# Designing a nanobody against an acidic helical face of cytochrome b562

This site on cytochrome b562 from Roseobacteraceae poses a mixed chemical problem. Its helices present low patches of alanine and valine among many glutamates. A binder has to cover the nonpolar surface while offering partners to any carboxylates that it shields from water.

Target sequence: MKHSVKILTTAMAIVLGCLTQAKAEEGVSHYEALPSETLAEAVENFVTYNNKVQEVLARETLSVADMEEIHQFTYTLETALAKINEELGALPVVLEEVHLASESDNPARLRAVAEVYLEQAEVLDR

Starting nanobody: QVQLQESGGGLVQAGGSLRLSCAVSGITVSESRLYWYRQAPGKQRELVAIISRRGGTFYADSAKGRFTISRDNTKNTVYLQMDNLKPEDTAVYYCNAYYDGRRYWGQGTQVTVSS

A model of the two together, with the target as the first chain:
């Protein structure tokens, strides 16, 4: 009986919407998309919010509210991923030019384009 | 308050030339990585050219041999000389700068190449 009452009291406190509703309203505020203004911020937000998705998926069942949490997390993930793509987007095309120049008989061109590539890659230096 | 303001776009016949300018304020061009991008209607924005802080250059395949990126550190201005223009070069052209961990975009200038 005391064991069952403690469990019910804990479940009722969790299910009682007053605290959960207040936290949900604050939690909606917490689910607003975070900005990602630098590459470092974008990577941090991307990792953090993917971990939050994993935490929701680890729950025994997915309620409608659980699915809505993941939906809200995707706004921050989309912003972070867009920033990562923006900051890294030039690297593949410049690196391909380095690759092609390294196969040619043009060491001056290789040196020039490699300097551009290495400068572009500095966005990853943290 | 960093601003990048492009100018020099317009309508030109195929085979013609244009020189785009990007007046930069609030950051120093000599300490910036500088880019030109373009976006045609219904397409993704694509990289056109890069000039590094040390003056090294990169050109997309579509621009090689026809376009030249340059800068004037005393005027704090970036240029794109576009020669032998083709209808496929029709797009909004954007100046972009990366400075002190942040990326800045201009508003763009329209280039239209008629056949």
């Amino acid at each position: 009986m005391k064991h069952s009452v403690k469990i019910l009291t804990t479940a009722m406190a969790i299910v009682l919407g007053c605290l959960t509703q207040a936290k949900a309203e604050e939690g909606v505020s917490h689910y607003e998309a975070l900005p990602s203004e630098t590459l470092a911020e974008a990577v941090e937000n991307f990792v953090t919010y993917n971990n939050k998705v994993q935490e929701v998926l680890a729950r025994e069942t997915l309620s409608v509210a659980d699915m809505e949490e993941i939906h809200q997390f995707t706004y921050t993930l989309e912003t972070a991923l867009a920033k990562i793509n923006e900051e890294l987007g030039a690297l593949p095309v410049v690196l391909e030019e380095v690759h092609l120049a390294s196969e040619s008989d043009n060491p001056a061109r290789l040196r020039a384009v490699a300097e551009v590539y290495l400068e572009q890659a500095e966005v990853l230096d943290r | 308050q960093v601003q990048l303001q492009e100018s020099g776009g317009g309508l030109v016949q195929a085979g013609g030339s244009l020189r785009l300018s990007c007046a930069v304020s609030g950051i120093t061009v000599s300490e910036s990585r500088l880019y030109w991008y373009r976006q045609a209607p219904g397409k993704q924005r694509e990289l056109v050219a890069i000039i590094s802080r040390r003056g090294g250059t990169f050109y997309a395949d579509s621009a090689k041999g026809r376009f030249t990126i340059s800068r004037d550190n005393t005027k704090n201005t970036v240029y794109l000389q576009m020669d032998n223009l083709k209808p496929e070069d029709t797009a909004v052209y954007y100046c972009n700068a990366y400075y002190d961990g942040r990326r800045y975009w201009g508003q763009g200038t329209q280039v239209t190449v008629s056949s």

All structures and binding outcomes here are computed, with no affinity measurement behind them. Residues are numbered sequentially along each chain, not by an antibody scheme.

In the starting model, binder L47, I50 and F58 cover the nonpolar region around target A90, V94 and V116. Binder Y35 hydrogen-bonds to target Q120, and binder Y98 rests against target V123. Around them, binder R33, R53, K64, R102 and R103 pair with glutamates. Each trial modifies the working design, meaning the best so far, and is compared with it.

## Trial 1: I50M/S52N

With I50M/S52N in CDR2, the nanobody is predicted to bind far worse. Binder I50 originally sits against target V116 and Q120, while binder S52 grazes target V116 and E119. The model cannot place the variant reliably, so there are no new contacts to explain the loss. The starting sequence remains the working design.

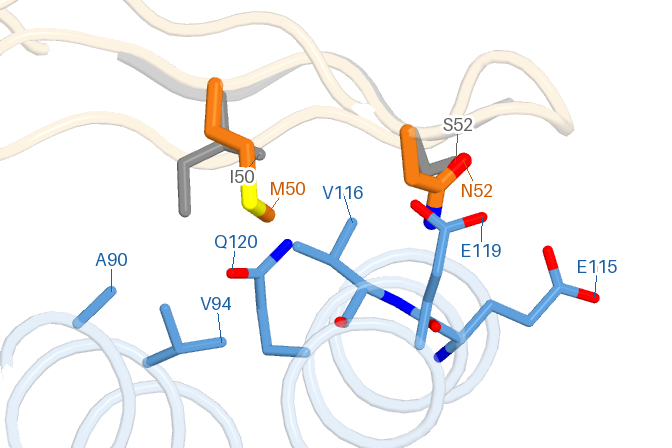
I50M/S52N overlaid on the earlier pose near target V116, E119 and Q120, with old side chains gray, new ones orange and target residues blue. These views use one predicted model apiece and draw its polar contacts as dashes; the text goes by what most predictions agree on, which may be fewer bonds.

## Trial 2: S32A/R103H

Combining S32A in CDR1 with R103H in CDR3 makes binding less likely, by the model. Binder position 32 has no lasting contact in either form. Binder R103 lies against target E86 and forms a salt bridge with target E87, whereas histidine offers only a hydrogen bond to the latter. Binder Y35 also loses its hold on target Q120. A shorter, mostly neutral side chain plausibly serves this acidic patch less well. Neither substitution is kept.

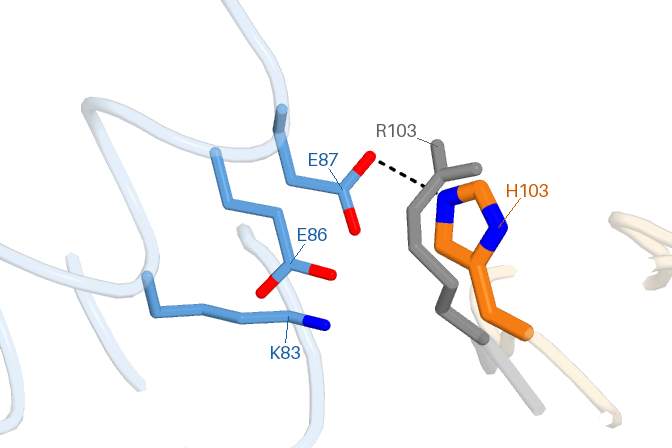
R103H beside target K83, E86 and E87.

## Trial 3: R54K/F58V/R102Y

The variant R54K/F58V/R102Y is predicted to bind better and becomes the working design. In CDR2, binder K54 settles against target E115, which the arginine only brushed. Binder V58 retains target V94 but exchanges target V93 and E97 for V113 and V116. In CDR3, binder Y102 replaces a salt bridge to target E37 with packing against target E37 and T38. The new packing may outweigh the lost charge pair, although no single substitution can take the credit.

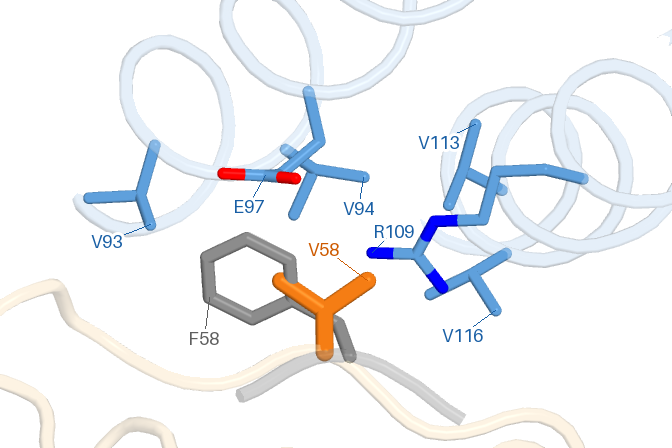
F58V among target V93, V94, E97, V113 and V116.

## Trial 4: R33F/G56N

Introducing R33F in CDR1 and G56N in CDR2 makes the nanobody more likely to bind, by the model. Binder F33 gives up the arginine's salt bridge with target E122 and lies against target E119 and E122. Glutamate has methylene groups beneath its charge, and a ring can rest on these. Binder N56 packs against target A112 and hydrogen-bonds to target E115, where glycine made only glancing contact. Either change could supply the gain, and both are carried forward.

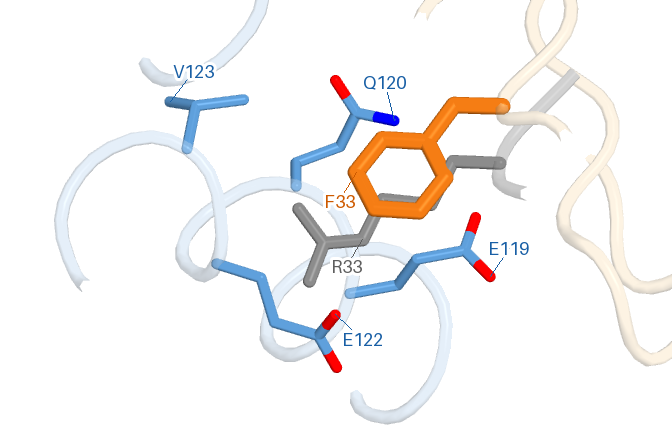
R33F beside target E119, Q120, E122 and V123.

## Trial 5: I50L/S52T

The CDR2 pair I50L/S52T is predicted to bind much worse. Leucine at binder position 50 loses the packing against target Q120 and only skims target V94. Binder T52 meets target V116 but lacks the serine's hydrogen bond to target E115. The nanobody shifts, and its Y35 no longer packs against target Q120. Since both substitutions preserve chemical class, the result suggests that this region is sensitive to shape. The pair is dropped.

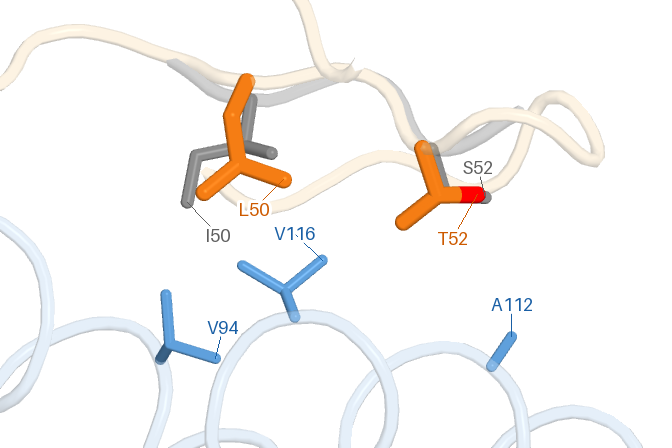
I50L/S52T near target V94, A112 and V116, with the old binder overlaid on the new pose.

## Trial 6: Y98I/Y104G

By the model, Y98I/Y104G in CDR3 leaves the nanobody far less likely to bind. In the working design, binder Y98 covers target V123, while binder Y104 has no persistent target contact. No dependable complex emerges for the variant. Removing the rings might cost both packing and loop support, especially with flexible glycine as a replacement. Both tyrosines stay.

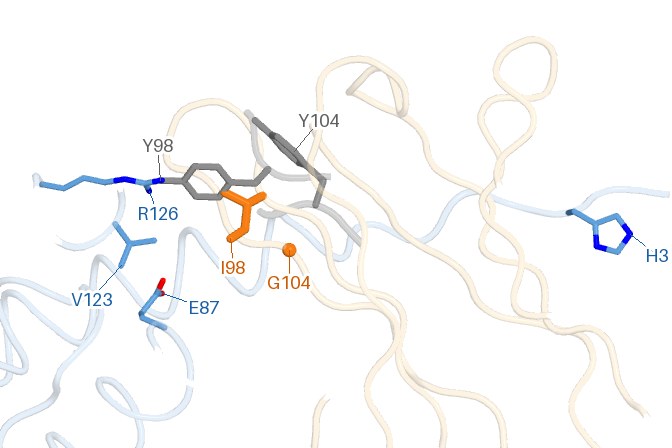
Y98I/Y104G with target H3, E87, V123 and R126.

## Trial 7: I50V/R53K

With I50V/R53K in CDR2, predicted binding is far worse. Binder V50, a carbon smaller than isoleucine, scarcely reaches target Q120. Binder R53 engages target E119 through packing, a backbone hydrogen bond and a salt bridge, and also pairs with target E122. Lysine keeps only the bridge to target E122, which suggests that positive charge alone cannot replace arginine's broad guanidinium group. The hydrogen bond from binder Y35 to target Q120 disappears too, and the variant is set aside.

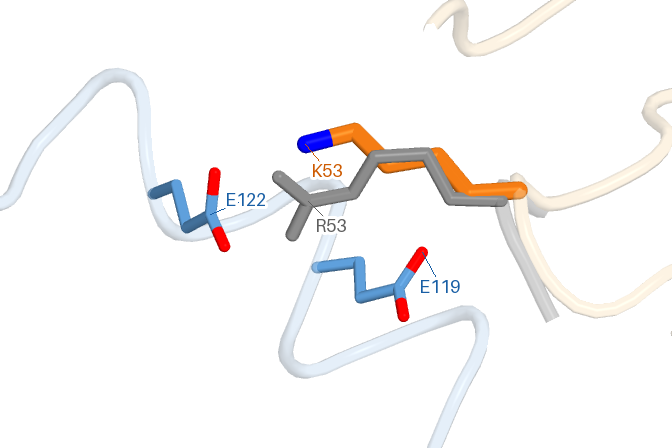
R53K facing target E119 and E122.

## Trial 8: Y98M/Y104R

The CDR3 variant Y98M/Y104R is much less likely to bind, by the model. Binder M98 only grazes target E87 and V123, and binder R104, like the tyrosine before it, finds no stable partner. Elsewhere, binder F33 loses its packing against target E122, as does binder I50 against target Q120. A flexible chain may be a poor substitute for tyrosine's flat surface at position 98. The working design stands.

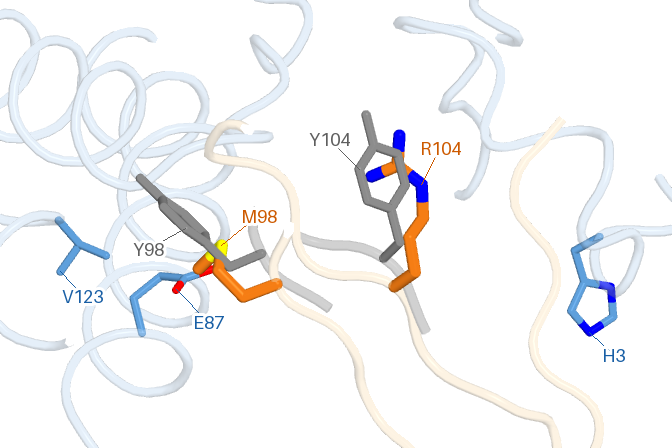
Y98M/Y104R near target H3, E87 and V123.

## Trial 9: T57A/Y102R

Pairing T57A in CDR2 with Y102R in CDR3 leaves predicted binding about the same. Binder position 57 loses its backbone hydrogen bond to target R109. Binder R102 restores the salt bridge with target E37 and, like the tyrosine, lies against target T38. The effects may cancel, or both may be small. The working design keeps T57 and Y102.

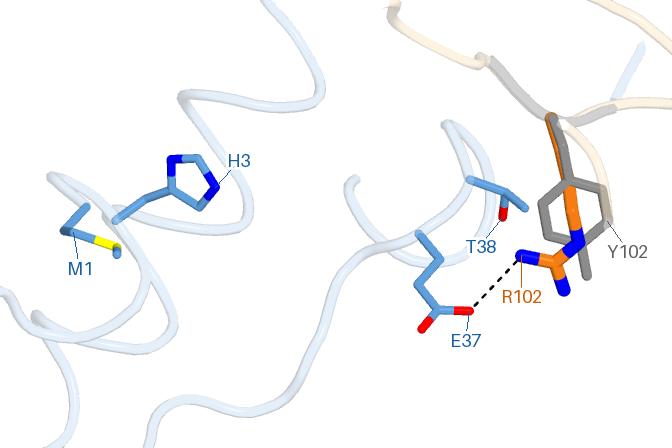
Y102R beside target M1, H3, E37 and T38.

## Trial 10: V58Y/G101D

With V58Y in CDR2 and G101D in CDR3, the nanobody is predicted to bind better. Binder Y58 leaves target V113 and V116 to span target V93, V94 and E97, as the original phenylalanine did, and binder I50 regains target V116. Where binder G101 merely brushed target T38, the aspartate packs against target R126 and forms a salt bridge with it. An acid can thus find a partner even on this acidic target, though its contribution cannot be separated from the ring's. Both substitutions join the working design.

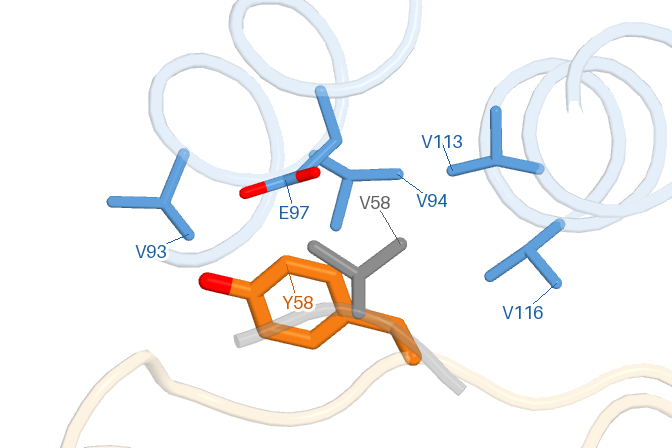
V58Y among target V93, V94, E97, V113 and V116.

## Trial 11: F33R/N56G/Y102R

Restoring a starting residue in each CDR through F33R/N56G/Y102R makes binding less likely, by the model. Binder R33 and R102 form salt bridges with target E122 and E37, respectively, where the rings offered packing. Binder G56 hydrogen-bonds to target E115 through its backbone but loses target A112. The pose also moves, separating binder D101 from target R126. The added charge pairs apparently do not repay these losses, and the reversions are discarded.

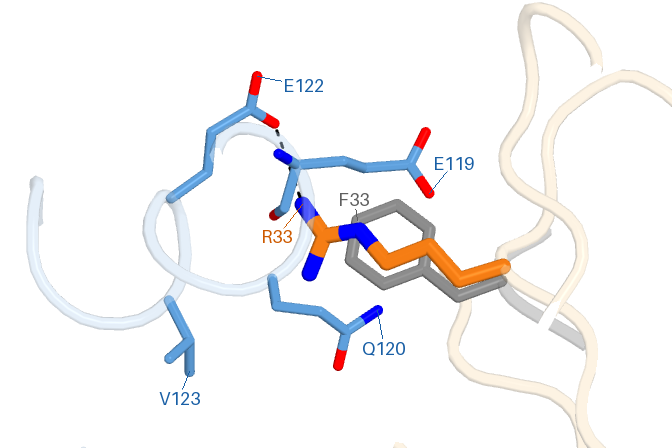
F33R near target E119, Q120, E122 and V123.

## Trial 12: F33N/R53Y/Y98V

The combination F33N/R53Y/Y98V, spread across the CDRs, is predicted to bind far worse. Binder N33 makes only faint contact where phenylalanine packed, and binder V98 loses target V123. Binder Y53 still lies against target E119 and E122 and hydrogen-bonds to the latter, but cannot form the arginine's salt bridges. The nanobody shifts, taking its S52 and K54 off target E115. All the substitutions face one stretch of helix, so their costs may compound. None is kept.

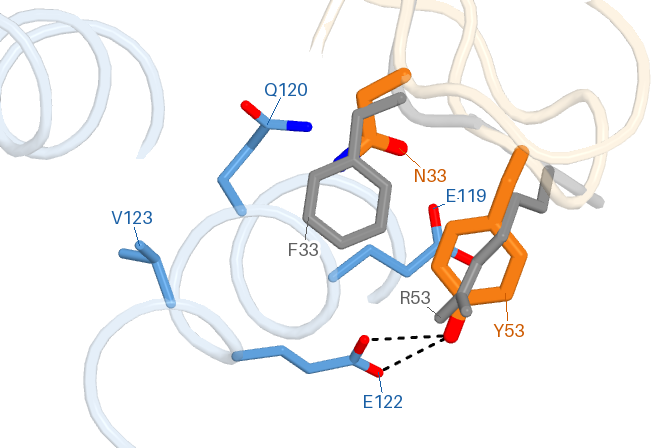
R53Y and F33N with target E119, Q120, E122 and V123.

## Trial 13: I50S/R53H

Placing I50S/R53H in CDR2 makes the nanobody far less likely to bind, by the model, and no trustworthy pose results. Serine is small and polar where binder I50 covers target V116 and Q120. Histidine has neither the reach nor the steady charge that binder R53 brings to target E119 and E122. Either mismatch could account for the loss, and the working design is unchanged.

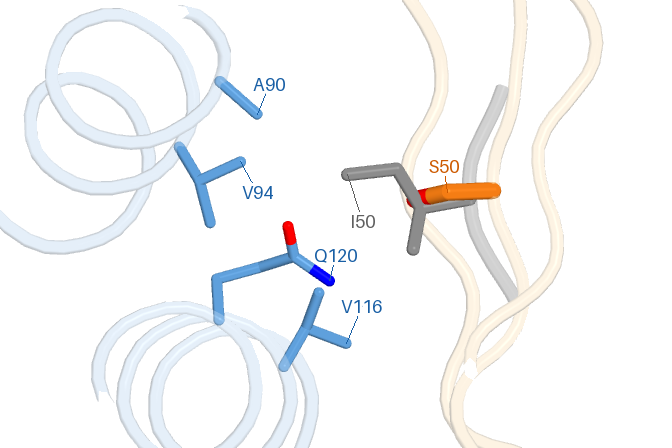
I50S overlaid on the earlier pose among target A90, V94, V116 and Q120.

## Trial 14: Y35F/I50M/Y98F

For Y35F/I50M/Y98F, with a substitution in each CDR, predicted binding is much worse. Binder F35 lacks the hydroxyl that lets tyrosine hydrogen-bond to target Q120, and binder M50 alters the shape presented to that same residue. Binder F98 keeps the ring that met target V123 but loses its hydroxyl. Disruption around target Q120 is a reasonable guess, although the variant's placement is too uncertain to confirm it. The set is rejected.

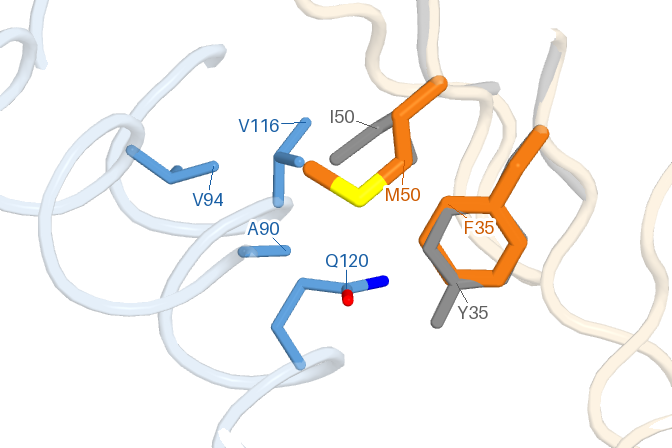
I50M and Y35F overlaid on the earlier pose near target A90, V94, V116 and Q120.

## Trial 15: S52T/Y58E/R103K

The variant S52T/Y58E/R103K, altering CDR2 and CDR3, is predicted to bind far worse. The model finds no convincing arrangement, so any explanation rests on the old contacts. Binder E58 would bring a negative charge to target V93, V94 and the already acidic E97. Binder T52 might disturb the hydrogen bond to target E115, and binder K103 might fit target E86 and E87 less well than arginine. None goes forward.

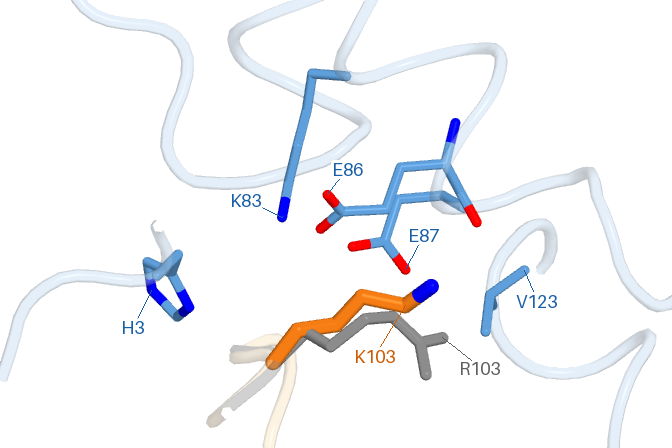
R103K overlaid on the earlier pose beside target K83, E86 and E87.

## Trial 16: F33R/N56G

With F33R/N56G in CDR1 and CDR2, the nanobody is less likely to bind, by the model. Binder R33 forms salt bridges with target E119 and E122, but binder G56 gives up target A112. As in trial 11, the pose shifts and binder D101 parts from target R126, so that loss does not require Y102R. Attractive local charge pairs seem to come at a cost elsewhere in the interface. Binder F33 and N56 remain.

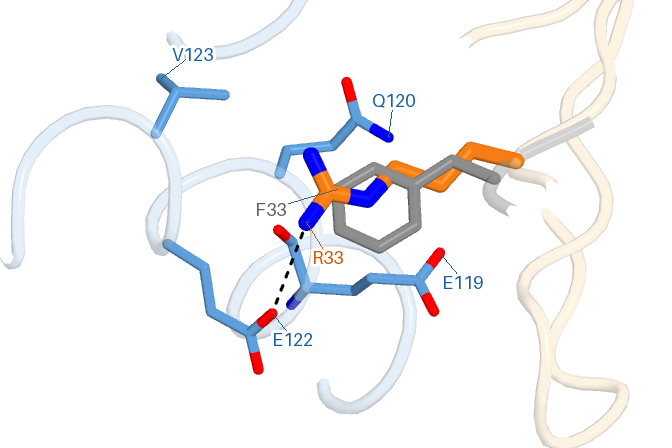
F33R alongside target E119, Q120, E122 and V123.

## Trial 17: Y58R/Y102P/Y104F

Replacing tyrosines in CDR2 and CDR3 through Y58R/Y102P/Y104F gives a nanobody predicted to bind much worse. In the working design, binder Y58 covers target V93, V94 and E97, binder Y102 meets target H3 and T38, and binder Y104 now meets target M1 and H3. The variant has no reliable bound structure. Arginine may suit the valines poorly, and proline may distort CDR3. The tyrosines are retained.

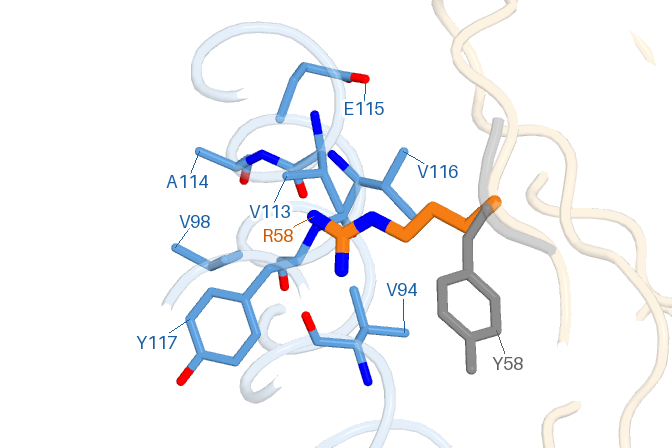
Y58R overlaid on the earlier pose near target V94, V98, V113 and V116.

## Trial 18: R53Y/R103E

By the model, R53Y in CDR2 with R103E in CDR3 makes binding far less likely. Tyrosine removes the charge facing target E119 and E122, while glutamate reverses the charge facing target E86 and E87. Lost attraction and added repulsion are probable causes, though no well-defined complex is available to inspect. The working design keeps both arginines.

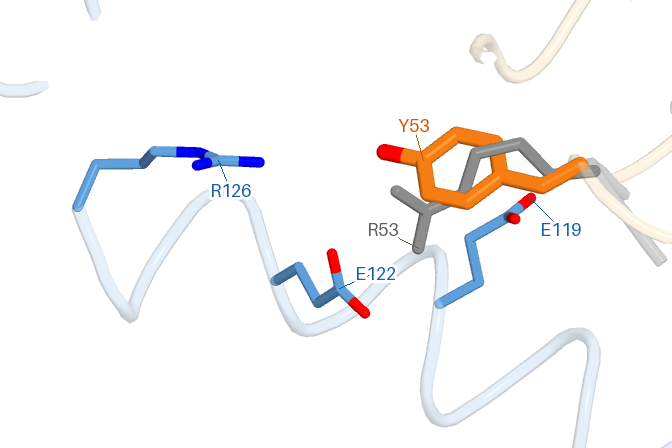
R53Y overlaid on the earlier pose beside target E119, E122 and R126.

## The resulting design

The best design comes from trial 10 and differs from the start by R33F/R54K/G56N/F58Y/G101D/R102Y. It is predicted to bind far better than the starting nanobody, and its interface is modelled with confidence.

Final sequence: QVQLQESGGGLVQAGGSLRLSCAVSGITVSESFLYWYRQAPGKQRELVAIISRKGNTYYADSAKGRFTISRDNTKNTVYLQMDNLKPEDTAVYYCNAYYDDYRYWGQGTQVTVSS

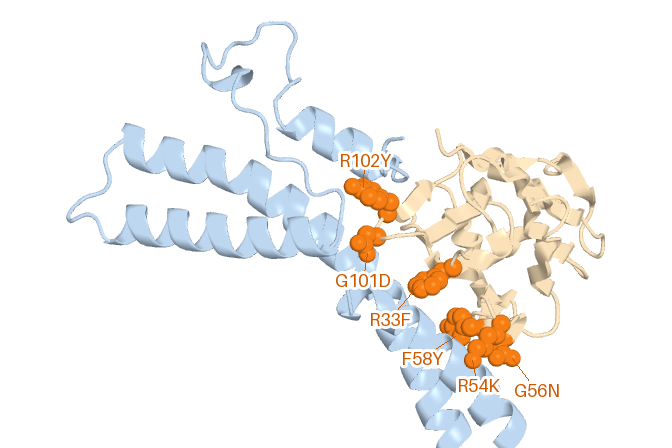
The whole final complex, with the target pale blue, the binder pale orange and side chains that differ from the start as orange spheres.

## What this target wants from a binder

The predictions favor a closely fitted centre: binder Y35 and I50 at target Q120, binder S52 hydrogen-bonding to target E115, and binder Y98 over target V123. They also favor arginine at binder position 53, facing target E119 and E122, and at position 103, facing target E86 and E87. Every variant that alters one of these is predicted to bind worse, although substitutions always come in groups, so individual roles are inferred.

Around that centre, the model prefers binder F33 and N56 together, offering a ring to target E119 and E122 and an amide to target E115. It likewise prefers binder Y58 over target V93 and V94, combined with binder D101 opposite target R126. Binder positions 57 and 102 look more tolerant, accepting alanine and arginine together with little predicted change.

The predictions argue against reshaping binder I50 or S52, even conservatively, and against replacing binder Y35, R53, Y98 or R103. Charged residues at binder position 58, proline at 102 and glycine at 104 appear only in variants predicted to bind far worse. Despite the many glutamates, extra positive charge brings no dependable predicted gain: the favored binder combines a few well-placed charges with close nonpolar and aromatic packing.